The starting design is an antibody Fv directed at a Trm112 family protein from Gammaproteobacteria. All structures and binding outcomes here are computational predictions, and none comes from an assay.

Target: MDPRLLEILCCPITRRPLQELKSEVLDRVNKAIASGKVRNHGGAEIHESLAGALVTTDGDLVYPVRDGVPVLLEEECIHWAAFND

Starting design: VH: QVQLQESGPGLVAPSQSLSITCTVSGFSLTDYRVNWVRQPPGKGLEWLGMIGSDRKNYYNSALKSRLSISKDNSKSQVFLKMNSLHTDDTARYYCARVDYFGLAYWGQGTTVTVSS VL: DIVLTQSPASLSASVGETVTITCRASGNIEWTLAWYQQKQGKSPQLLVYYADILDDGVPSRFSGSGSGTQYSLKINSLQPDDFGSYYCQHTNSSSGTFGGGTKLEIK

Folding the sequences together gives this model.
Amino acid sequence: MDPRLLEILCCPITRRPLQELKSEVLDRVNKAIASGKVRNHGGAEIHESLAGALVTTDGDLVYPVRDGVPVLLEEECIHWAAFND
Amino acid sequence: QVQLQESGPGLVAPSQSLSITCTVSGFSLTDYRVNWVRQPPGKGLEWLGMIGSDRKNYYNSALKSRLSISKDNSKSQVFLKMNSLHTDDTARYYCARVDYFGLAYWGQGTTVTVSS
Amino acid sequence: DIVLTQSPASLSASVGETVTITCRASGNIEWTLAWYQQKQGKSPQLLVYYADILDDGVPSRFSGSGSGTQYSLKINSLQPDDFGSYYCQHTNSSSGTFGGGTKLEIK
């Protein structure tokens, strides 16, 4: 993703900065998706693996990137830091 | 340069309150969670609690009635308060920043001795 | 509340040996586990997060594994610098509970 785009993007819920999710962590998110345990904020089950994602700097909220486009909608995020709460 | 530094009273009498300040630099407290951890002499690490970037607080359930964590984002400071001290509260107290789901940056810690 | 039970509490080993330290959780924590090294008189240092992801700069002779309630840290080909204490921690947005620690001594 273009780093200059990341500088202007923010989380629609918290307004915190976003960064690209590290590939190793994305693999963990995708493993969780494959287990059937992941729902987004809007309550929808997530069935397809993510090709990429953005995350808040504190690691809490994950937003999918689809076809190179960040999906910055409140209902689409995953509450990743709270996943095993 | 991410840094955290604890500052505390050194010696405190039993039944009194402990106040420790964690001063941070190189990052904004609005963007990261900060944890408090202590270590009694010769013993293991004990998690005390954390304050989130959104000011939500979580505490070790065994200590919750005596603990308070707060922060001042503009001063880059996180505060730990513990009431009703016992000699068992003698420990080195650390603050640490969460990087992903691990405590990647730690202060040096400050030693607090609870003694008459 | 999740309780982490670490074993062994202490371990003696020689340079060049391979050691394994275990951490058992009282309930399913599904990879939300970190490992720390603490050398005498120093602050803890993160080694592994998410059970098996090495922190930047950690030598590849360290590896984490496990799922559910059972987790391990493996150290291949021990070096003199590896002796110290090791802690597991359950980490999520609301908790940070540590295991009791394992002291690794040179022999």

Numbering runs sequentially along each chain. The heavy-chain CDR-H1 and CDR-H2 loops meet target loop residues Arg16, Pro17, Thr57 and Asp58, while Tyr100 of CDR-H3 rests against the target's Leu21, Val25 and Val55. The light chain covers the target helix bearing Glu24, Val25 and Arg28, along with the C-terminal stretch from Trp80 to Asp85. Each mutant is built on the parent, meaning the best design so far.

## Mutant 1

Heavy-chain Y32F and F101I accompany light-chain I53V and S93D. Tyr32 contacts target Thr57, Phe101 has no stable partner, Ile53 lies against target Glu24 and Val25, and Ser93 hydrogen-bonds to target Ala81 and Asp85.

In predicted binding, this set falls far below the parent. It yields no reliable pose. Repulsion between the new aspartate and Asp85 is one possible cause.

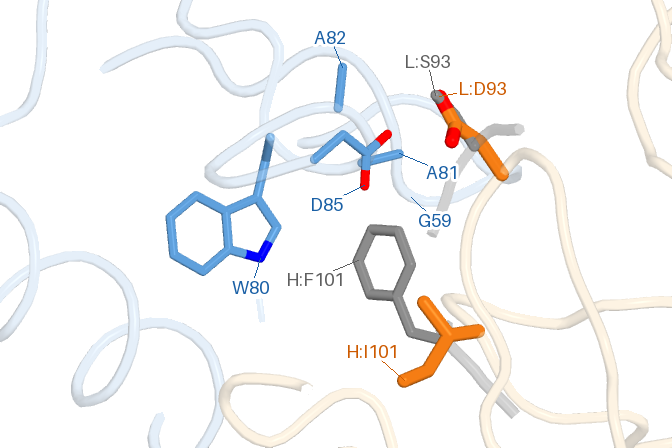
Light-chain S93D and heavy-chain F101I with target Gly59, Trp80, Ala81, Ala82 and Asp85, showing old side chains in gray, new ones in orange and target residues in blue. Only one of the repeated predictions is pictured each time, with dashes for its possible hydrogen bonds; the text counts only contacts that most of the models share.

## Mutant 2

Heavy-chain S53T and F101Y join light-chain N92Y. Ser53 hydrogen-bonds to target Arg16 and Asp58, Asn92 does so to target Asp85, and Phe101 makes no lasting contact.

The mutant is predicted to bind less avidly than the parent. Its placement is uncertain. Branching at 53 or bulk at 92 could crowd these polar contacts.

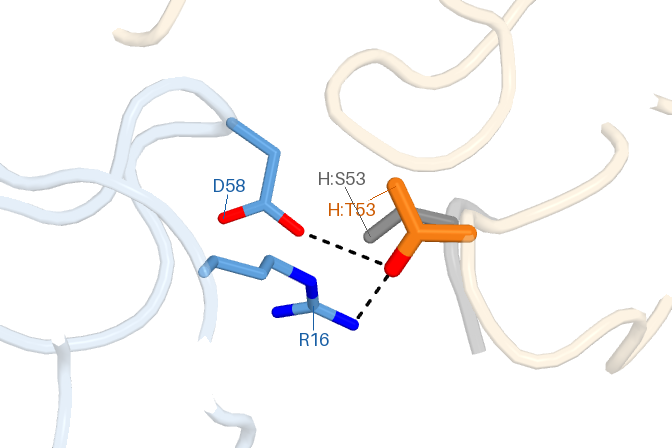
Heavy-chain S53T beside target Arg16 and Asp58.

## Mutant 3

Heavy-chain T30A alters a CDR-H1 residue whose backbone hydrogen-bonds to target Arg16.

In this model, binding appears no better or worse, so threonine stays. Ala30 only grazes Arg16, suggesting that neither the threonine side chain nor that bond contributes much.

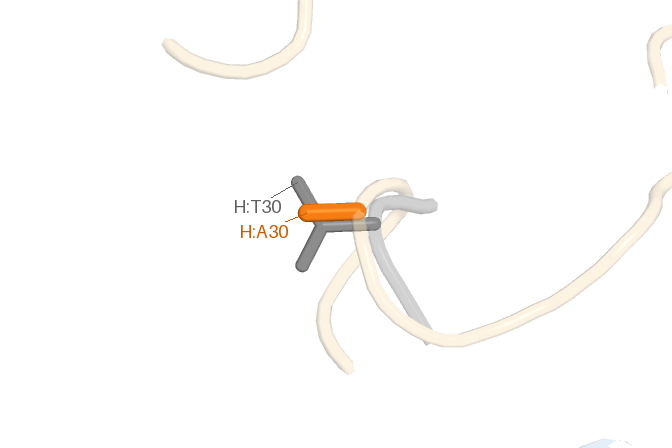
Heavy-chain T30A, with no target residue close enough to draw.

## Mutant 4

Heavy-chain D31Y comes with light-chain D52A and I53L. Asp31 touches target Pro17 and bonds through its backbone to Thr57 and Asp58. Asp52 forms a salt bridge with target Arg28, and Ile53 meets Glu24 and Val25.

The set is predicted to underperform the parent badly. No dependable pose emerges. Losing the salt bridge and forcing a ring into position 31 are both plausible costs.

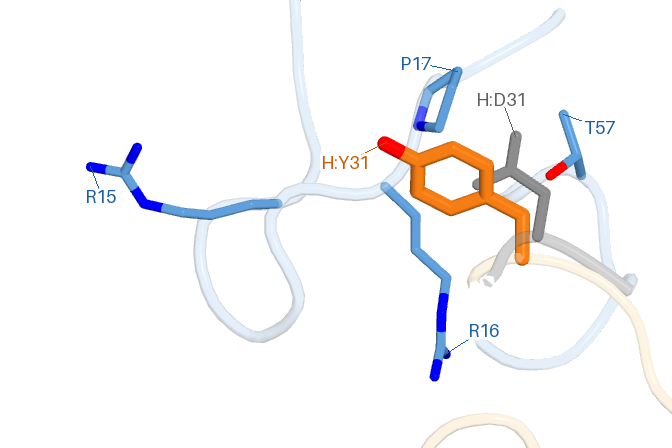
Heavy-chain D31Y, overlaid on the parent's pose, with target Arg15, Arg16, Pro17 and Thr57.

## Mutant 5

Heavy-chain D31F and Y100M accompany light-chain S93N. The outgoing residues contact target Pro17, Thr57 and Asp58 (Asp31), the hydrophobic patch around Val25 (Tyr100), and Ala81 and Asp85 (Ser93).

Much weaker binding is expected than for the parent. The complex is not placed with confidence. Methionine may fill the patch less well than tyrosine, though the other substitutions could equally be responsible.

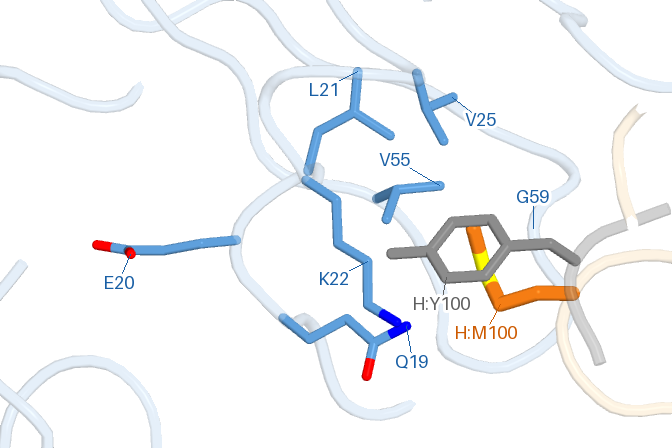
Heavy-chain Y100M with target Gln19 through Lys22, Val25, Val55 and Gly59.

## Mutant 6

Heavy-chain S53A joins light-chain T32P, Y49L and S93I. Ser53 bonds to target Arg16 and Asp58, Thr32 touches Asn84, framework Tyr49 brushes Lys22 and Val25, and Ser93 bonds to Ala81 and Asp85.

The model rates this mutant a worse binder. Ala53 and Pro32 keep only glancing contacts, Leu49 has none that persists, and Ile93 lies against Ala81 and Asp85 without hydrogen bonds. Heavy-chain Tyr100 gains a bond to the target Glu20 backbone, but light-chain Trp31 leaves target Phe83. A looser hold on the C-terminus may explain the decline.

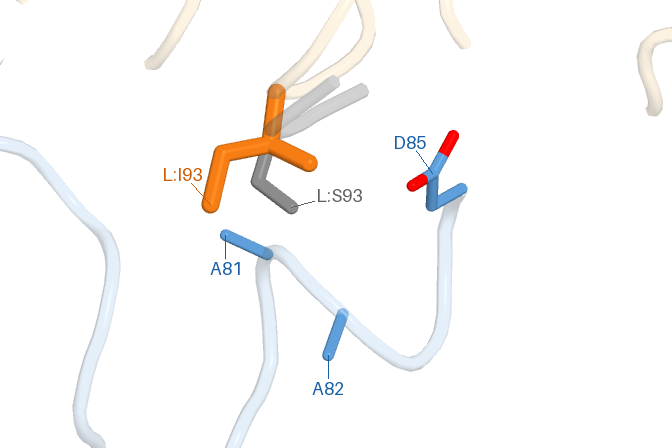
Light-chain S93I with target Ala81, Ala82 and Asp85.

## Mutant 7

Heavy-chain R33V comes with light-chain I53F and N92F. Arg33 hydrogen-bonds to the target Asp58 backbone, Ile53 sits on Glu24 and Val25, and Asn92 bonds to Asp85.

Against the parent, predicted binding drops sharply. There is no trustworthy pose. Replacing hydrogen-bond donors with hydrophobic groups probably suits these acidic target loops poorly.

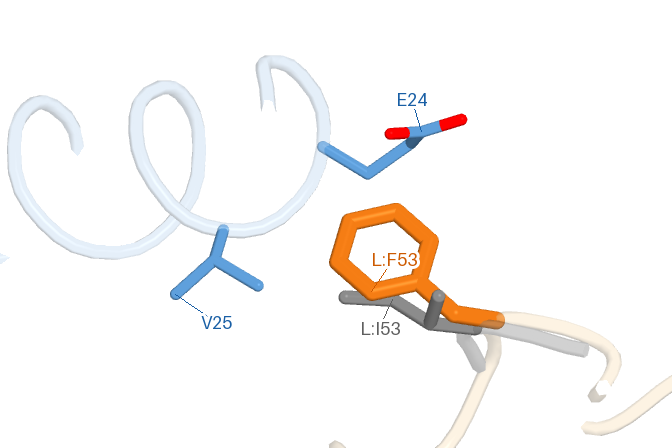
Light-chain I53F, overlaid on the parent's pose, with target Glu24 and Val25.

## Mutant 8

Heavy-chain D31H and Y32N accompany light-chain Y49D. Asp31 and Tyr32 both engage target Thr57, while Tyr49 lightly touches Lys22 and Val25.

The mutant is expected to bind far less avidly. Its pose is unresolved. Changing adjacent residues may disturb the backbone pairing between CDR-H1 and the target loop.

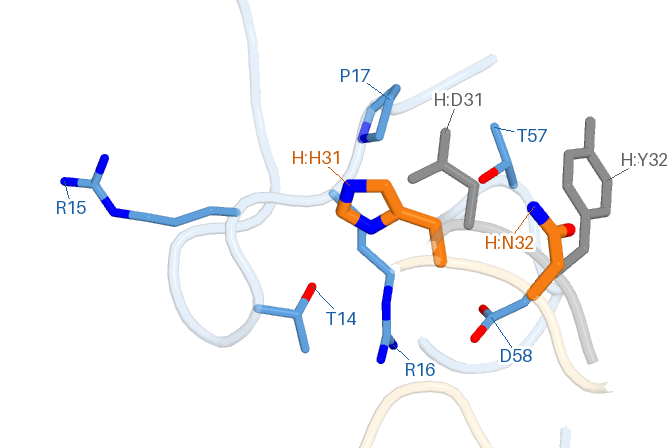
Heavy-chain D31H and Y32N, overlaid on the parent's pose, with target Thr14 through Pro17, Thr57 and Asp58.

## Mutant 9

Heavy-chain S53Y joins light-chain E30D, Y50F and S93G. Ser53 bonds to target Arg16 and Asp58, the Glu30 backbone to Asn84, and Ser93 to Ala81 and Asp85. Tyr50 contacts target Val25 and hydrogen-bonds to Arg28 and Trp80.

In the model, binding appears much worse. No convincing pose results. Tyrosine may be too large at 53, and the hydroxyls at 50 and 93 are gone.

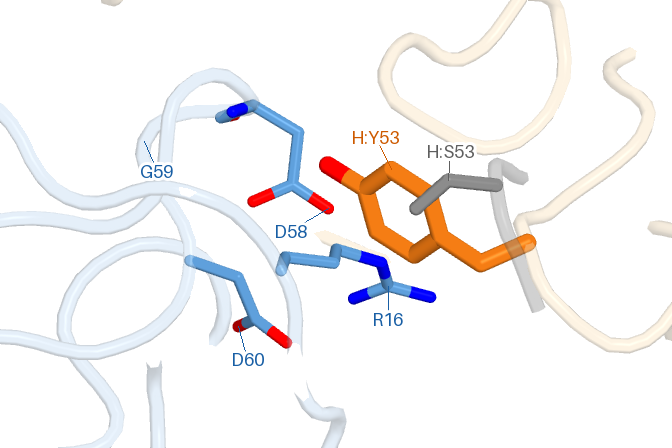
Heavy-chain S53Y, overlaid on the parent's pose, with target Arg16, Asp58, Gly59 and Asp60.

## Mutant 10

Heavy-chain T30W and Y100R come with light-chain Y50F. The Thr30 backbone bonds to target Arg16, both tyrosines rest on Val25, and Tyr50 also bonds to Arg28 and Trp80.

The computed standing is far below the parent's. The binding mode is uncertain. Arginine would bring charge into a hydrophobic patch, while Phe50 cannot keep the Trp80 hydrogen bond.

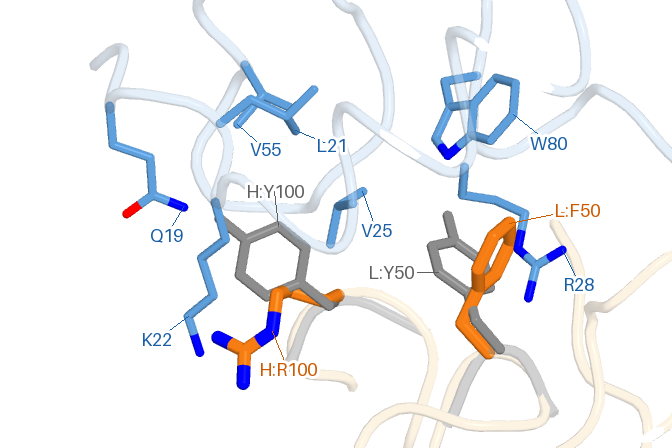
Heavy-chain Y100R and light-chain Y50F, overlaid on the parent's pose, with target Leu21, Val25, Arg28, Val55 and Trp80.

## Mutant 11

Heavy-chain S53G removes the side chain that hydrogen-bonds to target Arg16 and Asp58.

The mutant is expected to bind about as well as the parent, which is retained. Gly53 scarcely reaches Arg16, while light-chain Tyr49 gains a bond to target Lys22 and Asn92 settles against Asp85. The serine hydroxyl seems dispensable, so smallness may matter more here.

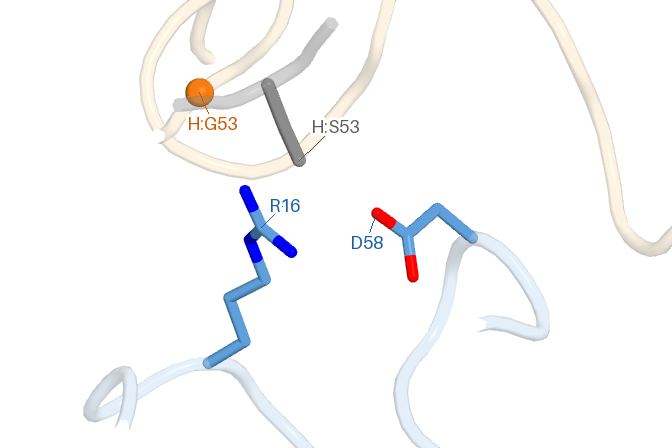
Heavy-chain S53G beside target Arg16 and Asp58.

## Mutant 12

Heavy-chain G52L and L103M accompany light-chain T91S. These positions lie in CDR-H2, CDR-H3 and CDR-L3, and none consistently touches the target.

In this model, binding improves, and the mutant becomes the parent. The new residues also stay off the target. However, heavy-chain Arg33 trades its Asp58 backbone bond for a salt bridge with target Asp60, light-chain Thr32 hydrogen-bonds to Asn84, and Asn92 leans on Asp85. The substitutions may act by repositioning the loops, though none can be credited individually.

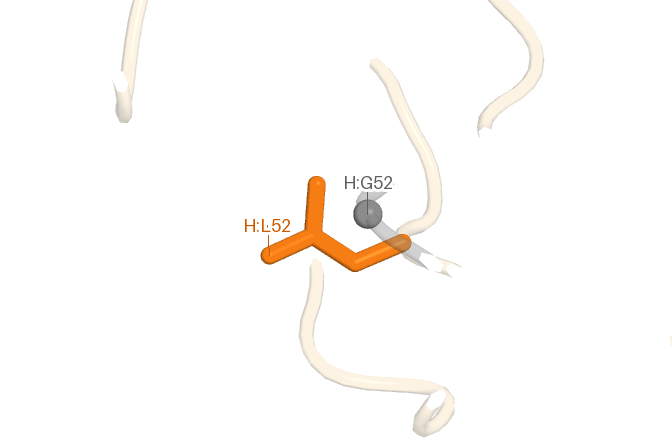
Heavy-chain G52L, with no target residue close enough to draw.

## Mutant 13

Heavy-chain D31K reverses the charge of a residue that touches target Pro17 and bonds through its backbone to Thr57.

It is predicted to underperform the parent. Lys31 keeps Pro17 but loses Thr57. Light-chain Asp56 also loses its salt bridge with target Lys22, and Ser93 its backbone bond to Asp85. As with the rings tried here, a larger side chain may unseat CDR-H1, and positive charge near target Arg16 could add to the cost.

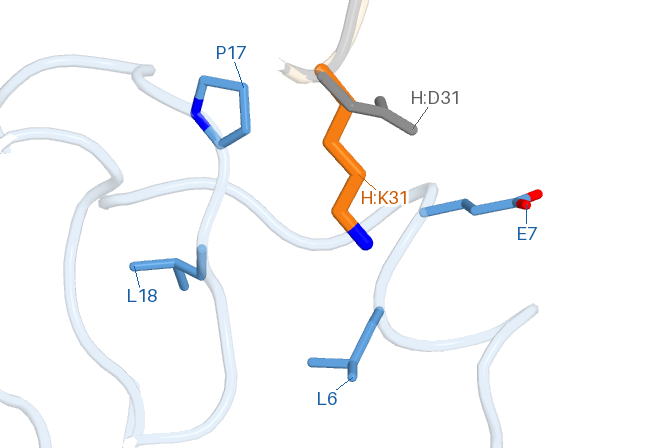
Heavy-chain D31K, with the parent overlaid on the new pose, near target Leu6, Glu7, Pro17 and Leu18.

## Mutant 14

Heavy-chain Y100F removes a hydroxyl. In the parent, Tyr100 contacts target Gln19, Leu21, Val25 and Val55, hydrogen-bonds to the Lys22 backbone, and pairs its own backbone with that of Thr57.

The mutant is predicted to bind far less avidly. Phe100 touches only Val25 and Gly59. The hydroxyl probably holds the ring in its site, a combination that methionine and arginine also lack.

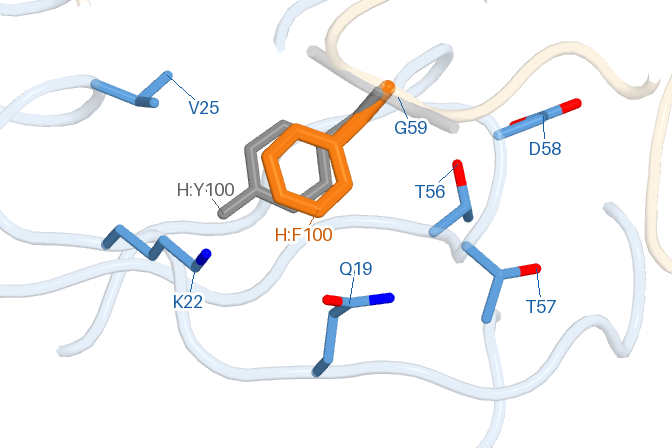
Heavy-chain Y100F with target Gln19, Lys22, Val25 and Thr56 through Gly59.

## Mutant 15

Heavy-chain R33K changes the residue that forms a salt bridge with target Asp60.

Modelled binding improves, so Lys33 is carried forward. It keeps the salt bridge and also lies against Asp58, while heavy-chain Asp31 regains its backbone pairing with Asp58. The slimmer cation may let CDR-H1 fit this acidic loop more closely.

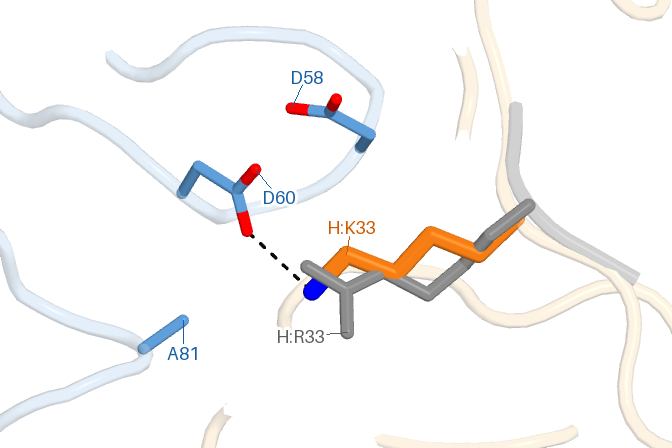
Heavy-chain R33K with target Asp58, Asp60 and Ala81.

## Mutant 16

Heavy-chain T30A, V98L and F101Y join light-chain T32D. Thr30, Val98 and Phe101 just brush target Arg16, Asp58 and Lys22, respectively, while Thr32 hydrogen-bonds to Asn84.

The set is predicted to outperform the parent and is kept. Asp32 both bonds to and presses against Asn84, the Ala30 backbone bonds to Arg16, and heavy-chain Ser53 settles against Asp58. Leu98 has no stable contact, and Tyr101 still only brushes Lys22. Light-chain Ile29 and Glu30 lose backbone bonds to Asn84, as does Ser93 to Ala81. These mixed changes do not clearly explain the gain, and T30A alone was neutral in the starting design.

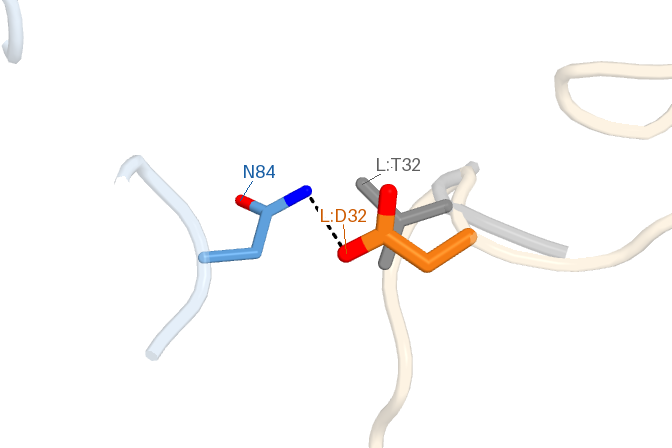
Light-chain T32D beside target Asn84.

## The resulting design

Mutant 16 is the best overall, with a confidently modelled interface and far better predicted binding than the start. It carries heavy-chain T30A, R33K, G52L, V98L, F101Y and L103M, plus light-chain T32D and T91S.

Final design: VH: QVQLQESGPGLVAPSQSLSITCTVSGFSLADYKVNWVRQPPGKGLEWLGMILSDRKNYYNSALKSRLSISKDNSKSQVFLKMNSLHTDDTARYYCARLDYYGMAYWGQGTTVTVSS VL: DIVLTQSPASLSASVGETVTITCRASGNIEWDLAWYQQKQGKSPQLLVYYADILDDGVPSRFSGSGSGTQYSLKINSLQPDDFGSYYCQHSNSSSGTFGGGTKLEIK

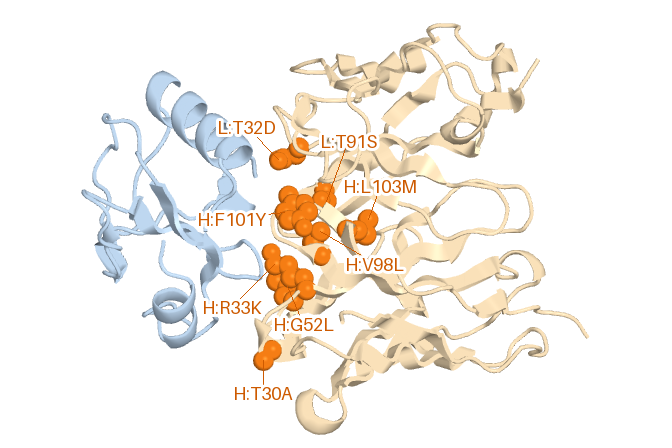
The final complex, with the target pale blue, the binder pale orange and side chains that differ from the start as orange spheres.

On the heavy chain, the predictions favor tyrosine at 100, with its ring on target Leu21, Val25 and Val55 and its hydroxyl reaching the Lys22 backbone. They also favor aspartate at 31 beside the Thr57 loop, lysine at 33 opposite Asp60, and a small residue at 53. Position 30 accepts threonine or alanine.

On the light chain, the favored design keeps aromatic Trp31 and Tyr50 against target Arg28 and Trp80, Ile53 on Val25, and acidic Asp52 and Asp56 opposite Arg28 and Lys22. Small polar residues at 32, 92 and 93 meet Asn84 and Asp85. None of these light-chain positions was tested alone, so their preferences are less certain.

The predictions argue most clearly against removing the heavy-chain Tyr100 hydroxyl or placing lysine at heavy-chain 31. More tentatively, they disfavor rings at heavy-chain 31 and 53, and hydrophobic replacements for the polar groups facing the target's acidic loops.